# Single-residue changes in a minibinder against an Acidobacteriota transcriptional repressor

The target was a transcriptional repressor from Acidobacteriota, or possibly one domain of it.

Target sequence: MKQRRQSPGKQTNASEPPLTRQRQAVLDVVRSGDTHPTAAEVFAAARKRLPAISFATVYNSLRYLKEAGLVREIPFGNGASRYDRETDRHDHAICSSCGKLVDFDLPGTVSLMRSAARTSRFKPQSVHLTLVGLCPKCSK

Starting binder sequence: GVADFVARARDFAVFAGGPSAERAELMAVIEALLDEEGLPDDDPEIQRLLRRLDRLIDRQMREYERRQRRRRQ

The predicted pose of the binder on its target:
């Protein structure tokens, strides 16, 4: 199902069908706490509510929620992608040793987006910065 | 797509703390059908193998959950 008049990342109650029980359980997992779970972590947590849920159903639910703009995928090159309940723009830092993930807002990303658009000749729709490095505890 | 599903299934191996030869073999066959044979995502054989992979993941997740309960005891 798609909603042509709604912005990605915003849930509305007009003309959009309700989420299935399984999709709602997956969304609830991503929205709980300040975590940025991987698909495997979402799967493990979703099974606590719906013990019969399959990995394929969790994957398809996450894909649906991402396409509907209700969650965002944070890709990492050598690590598992994480899922973020916040769909508004913000940047992430992840520790390559322990996986700690921190949200931050970096000034100047508008200028970076403009430079990337000029160089690539793309009309950009979004830009997201992911800083990969060591957290304070792992950098000793 | 199917390649993305396999990548997400690989995350399960990292989470569950170990390799599985059966899972690795299924993933390698699926990847070969996609990359070497050029089969589309909706090909019936790929879909059959994905269902096998999904059932295997479910079994391994139940095993992982049992191990986690024992460690807490």
């Amino acid at each position: 199902m798609k909603q042509r008049r709604q912005s990605p990342g915003k849930q509305t109650n007009a003309s959009e069908p309700p989420l299935t029980r399984q999709r709602q359980a997956v969304l609830d997992v991503v929205r709980s706490g300040d975590t940025h779970p991987t698909a495997a972590e979402v799967f493990a947590a979703a099974r606590k509510r719906l013990p019969a849920i399959s990995f394929a159903t969790v994957y398809n639910s996450l894909r649906y929620l991402k396409e509907a703009g209700l969650v965002r995928e944070i890709p990492f090159g050598n690590g598992a992608s994480r899922y973020d309940r916040e769909t508004d723009r913000h940047d992430h830092a992840i520790c390559s040793s322990c996986g700690k993930l921190v949200d931050f807002d970096l000034p100047g990303t508008v200028s970076l987006m403009r430079s990337a658009a000029r160089t690539s000749r793309f009309k950009p729709q979004s830009v997201h910065l992911t800083l990969v490095g060591l957290c304070p505890k792992c950098s000793k | 797509g199917v390649a993305d599903f396999v990548a997400r299934a690989r995350d399960f191996a990292v989470f569950a703390g170990g390799p599985s030869a059966e899972r690795a073999e299924l993933m390698a066959v699926i990847e070969a059908l996609l990359d070497e044979e050029g089969l589309p995502d909706d090909d019936p054989e790929i879909q059959r193998l994905l269902r096998r992979l999904d059932r295997l993941i479910d079994r391994q997740m139940r095993e992982y959950e049992r191990r986690q309960r024992r460690r807490r005891q």

All structures and binding outcomes described here were computed, and none rests on an experimental measurement.

## M61Y

Binder M61, in helix 3, lay against target F43, A44 and R47. M61Y gave essentially no change in predicted binding, and the starting design remained the parent. Tyrosine met the same residues, suggesting that the site had room for a ring but gained little from it. Elsewhere, binder R8 lost its salt bridge to target E73.

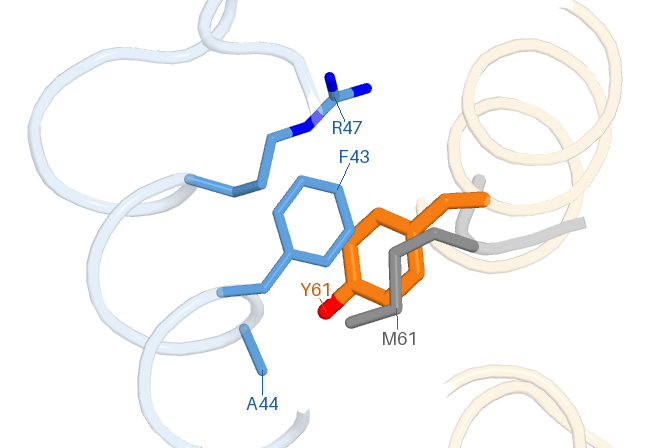
M61Y, with the old side chain in gray, the new one in orange and target F43, A44 and R47 in blue. In every panel, a dashed line is a polar contact in that particular model; a bond that most other predictions lack is treated as absent in the text.

## F15A

In helix 1, binder F15 covered target A40, E41 and A44. The F15A form was predicted to perform far worse than the parent. It could not be placed reliably on the target, probably because a methyl group could not cover the surface that the ring had buried.

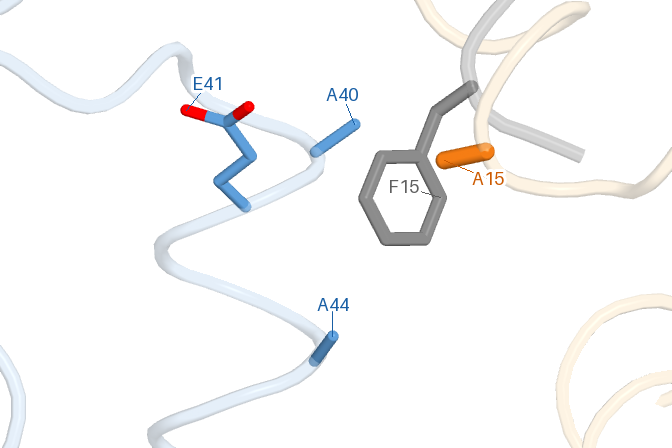
F15A laid onto the parent's pose, with target A40, E41 and A44.

## D4S

Binder D4, in helix 1, rested on target Y59 and hydrogen-bonded to it, close to the like charge of target E73. D4S reduced modelled binding relative to the parent. No dependable binding geometry emerged. The smaller, neutral serine may have offered Y59 too little contact, outweighing any relief of charge repulsion.

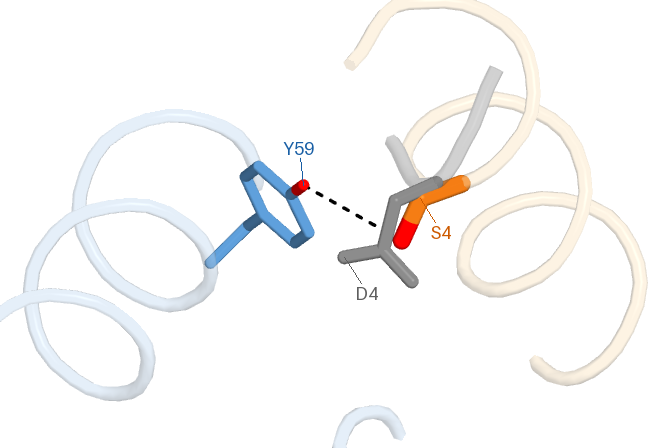
D4S beside target Y59.

## D11S

Binder D11, also in helix 1, contacted A80 in a target loop. For D11S, the computed verdict on binding was unfavorable. The variant's placement was uncertain, so it was unclear whether the loss of bulk or of charge was responsible.

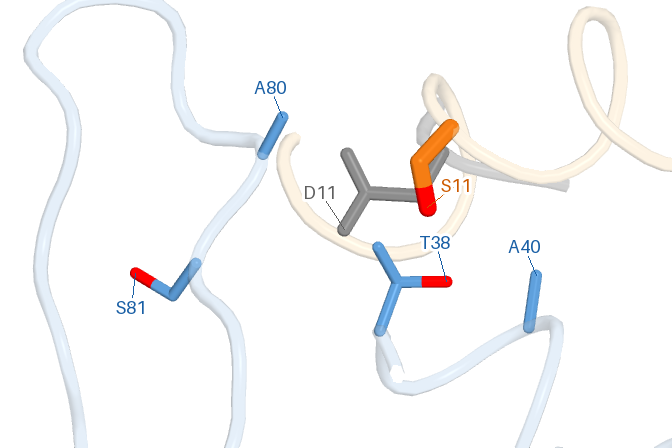
D11S with target T38, A40, A80 and S81.

## F5V

The ring of binder F5, in helix 1, sat against target F55, A56 and Y59. The F5V variant's affinity was estimated to be far lower than the parent's. Its contacts could not be assigned with confidence. Valine probably lacked the reach to fill this aromatic patch, and its β-branching is also less suited to a helix.

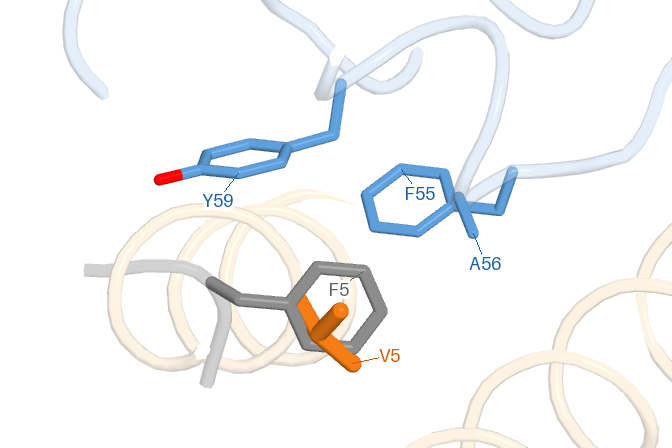
F5V superimposed on the parent's pose, with target F55, A56 and Y59.

## D58N

Binder D58, in helix 3, formed a salt bridge with target R47. Introducing D58N greatly raised predicted binding, and this variant became the parent. In place of the salt bridge, N58 lay against target S54 and hydrogen-bonded to the backbone of target F55. Binder R62 was no longer near the like charge of target R47, and binder R8 lost contact with target F55. A neutral amide is cheaper to bury than a carboxylate, which may have let it settle against the target backbone.

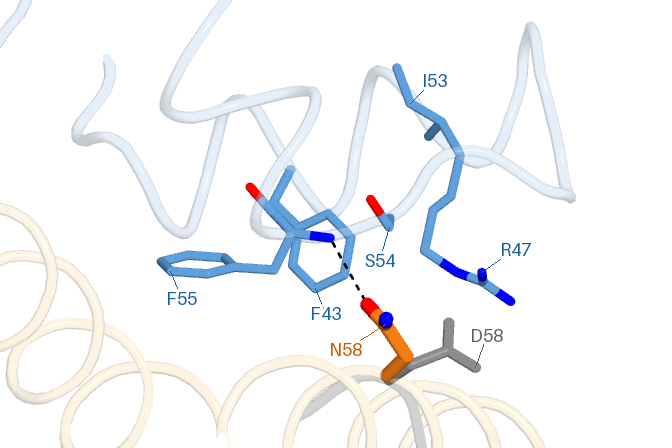
D58N with target F43, R47, I53, S54 and F55.

## D54E

Binder D54, in helix 3, hydrogen-bonded to the backbone of target F55 and A56 and also rested on A56. D54E yielded a far worse predicted binder. Glutamate kept the A56 contact but exchanged the backbone bonds for a hydrogen bond to target S54. Its extra methylene probably carried the carboxylate out of register with the backbone NH groups.

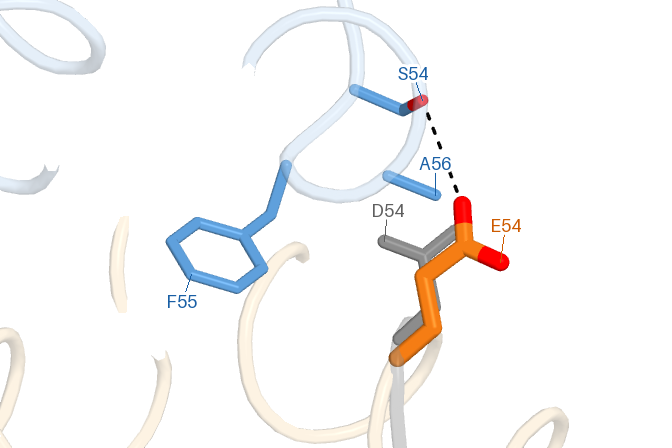
D54E with target S54, F55 and A56.

## A9G

Binder A9, in helix 1, only grazed target F55. In the model, the A9G form performed far worse than the parent. Glycine remained at the fringe of F55, but the binder shifted on the target and its R8 lost the salt bridge to target E73. The direct contact explained little; glycine may instead have loosened the helix that presents binder F5, F12 and F15.

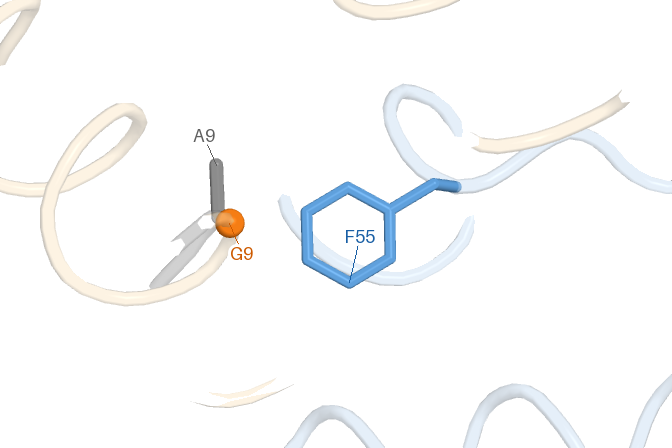
A9G beside target F55.

## F5M

In the parent, binder F5 still engaged target F55, A56 and Y59. F5M sharply reduced computed binding. Methionine reached the same residues, so the contacts alone did not account for the loss. Together with F5V, the result suggested that this patch favored a broad, rigid aromatic ring over aliphatic side chains.

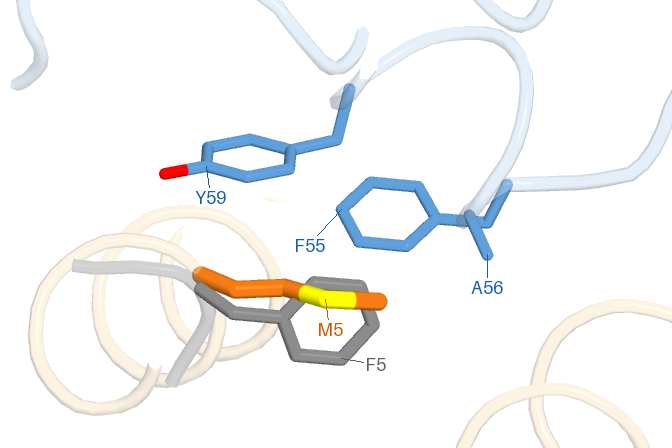
F5M with target F55, A56 and Y59.

## D4E

Binder D4 retained both its packing and its hydrogen bond with target Y59. The predicted verdict on D4E was neutral, and the change was not kept. Glutamate lay against Y59 without the hydrogen bond. Set beside D4S, this implied that sufficient bulk or a negative charge mattered more than that bond.

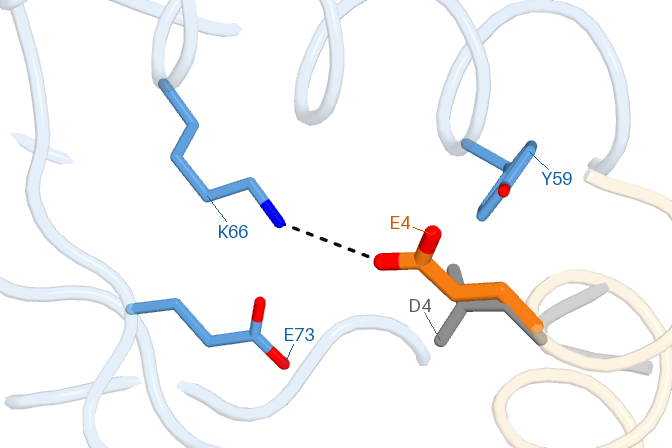
D4E with target Y59, K66 and E73.

## I57V

Binder I57, in helix 3, leaned on target F55. The I57V variant's estimated affinity was close to that of the parent, which was retained. Valine preserved the contact, so isoleucine's additional methyl group appeared to contribute little.

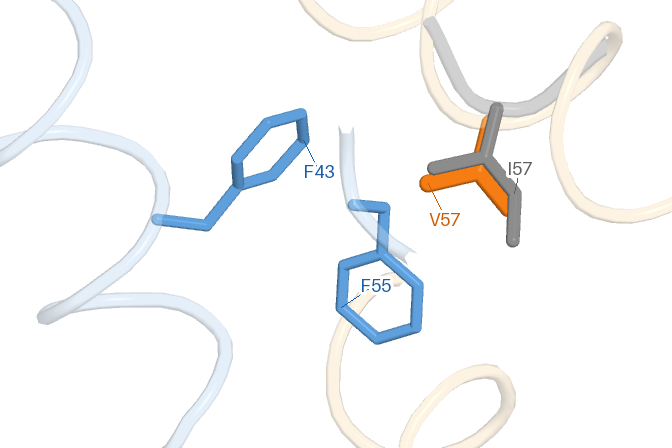
I57V with target F43 and F55.

## D54T

Binder D54 held the backbone of target F55 and A56 through hydrogen bonds. Introducing D54T greatly lowered expected binding. Threonine made neither bond and only brushed A56. Its short, uncharged side chain was probably unable to reach where the carboxylate had been.

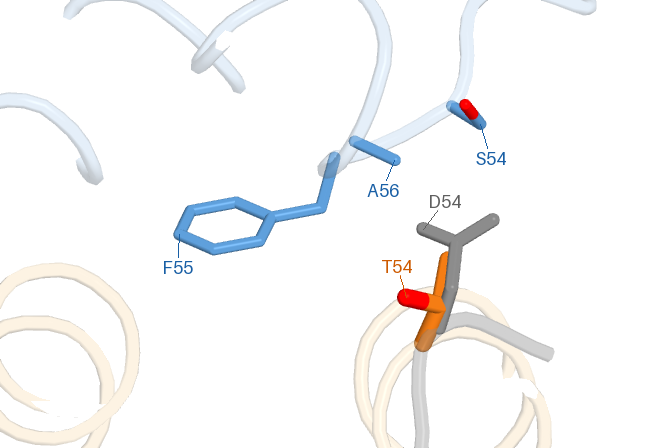
D54T with target S54, F55 and A56.

## D54M

D54M replaced the same backbone-bonding aspartate with a flexible, nonpolar side chain. The prediction was a far worse binder. No trustworthy arrangement of the complex was obtained, consistent with methionine lacking a strong hydrogen-bond acceptor for target F55 and A56.

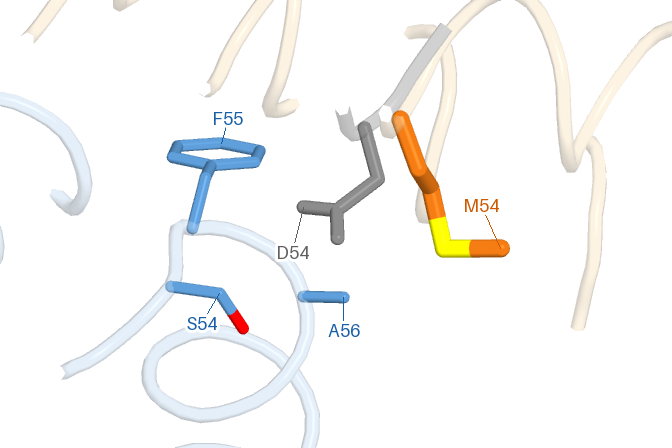
D54M with target S54, F55 and A56.

## D54Y

D54Y put an aromatic ring and a hydroxyl in place of the carboxylate that bonded to target F55 and A56. This form was computed to perform far worse than the parent. Its position on the target was unresolved. Tyrosine was probably too large to reproduce aspartate's close approach to the backbone.

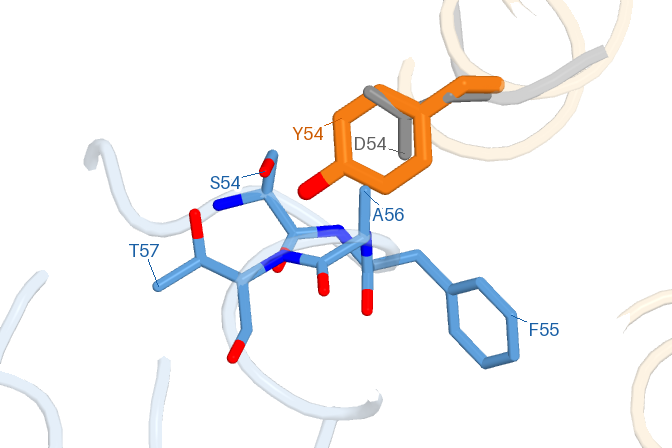
D54Y laid onto the parent's pose, with target S54, F55, A56 and T57.

## R8M

Binder R8, in helix 1, touched target A39 and Y59 and formed a salt bridge with target E73. R8M improved predicted binding and was carried forward alongside D58N. Methionine gave up the salt bridge, kept the A39 and Y59 contacts and added target F55. Binder D4 also lost its hydrogen bond to target Y59. A nonpolar side chain likely suited this largely hydrophobic site well enough to outweigh the lost polar interactions.

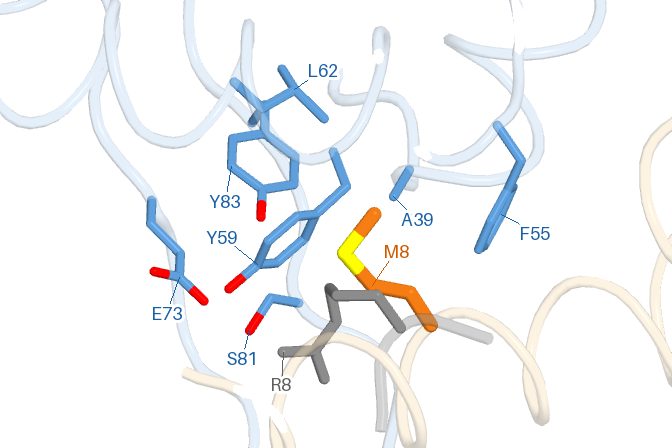
R8M with target A39, F55, Y59, L62, E73, S81 and Y83.

## I57L

In the new parent, binder I57 still rested on target F55. For I57L, the modelled verdict on binding was unfavorable. Leucine also contacted F55, leaving the loss unexplained by contacts. Since valine had been tolerated in the previous parent, a β-branched shape may have fitted better here.

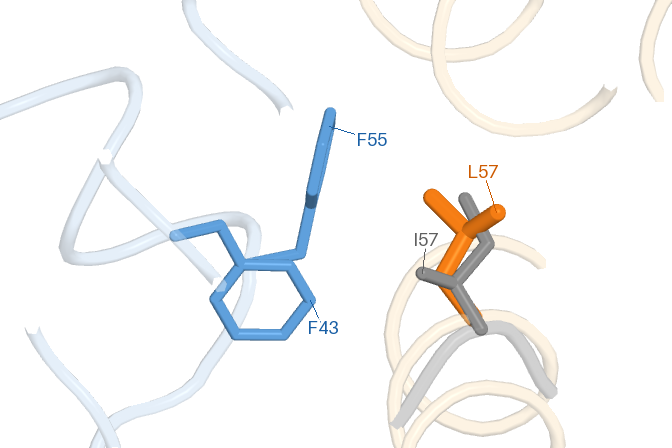
I57L with target F43 and F55.

## R8M with D58N

The best design combined R8M and D58N. It was predicted to bind far better than the starting design, and its interface was modelled with confidence.

Final binder sequence: GVADFVAMARDFAVFAGGPSAERAELMAVIEALLDEEGLPDDDPEIQRLLRRLDRLINRQMREYERRQRRRRQ

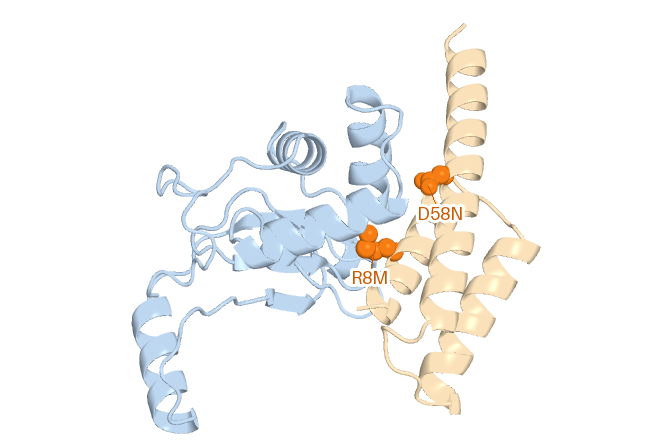
The final complex, with the target in pale blue, the binder in pale orange and the side chains changed by R8M and D58N as orange spheres.

The predictions favored a binder that covered the hydrophobic surface around target F55 and Y59 and hydrogen-bonded to the adjacent backbone. In binder helix 1, this meant phenylalanine at position 5 against target F55, A56 and Y59, methionine beside it at position 8, and phenylalanine at position 15 over target A40, E41 and A44. Position 4 accepted either acidic residue, while aspartate was preferred at 11 and alanine at 9.

In binder helix 3, the predictions favored aspartate at position 54 and asparagine at 58, both bonded to the target backbone, with isoleucine or valine at 57. Position 61 accommodated methionine or tyrosine. Binder G1, F12 and E65 contacted target Y59, F43 and R47, respectively, but were not varied.

Predicted binding suffered most from replacing binder F5 or F15 with the nonaromatic residues tried, from glycine at position 9 and from every change to D54. Serine at 4 or 11 and leucine at 57 were also disfavored. Salt bridges did not always merit keeping: at binder positions 8 and 58, the predictions preferred neutral side chains that engaged target F55.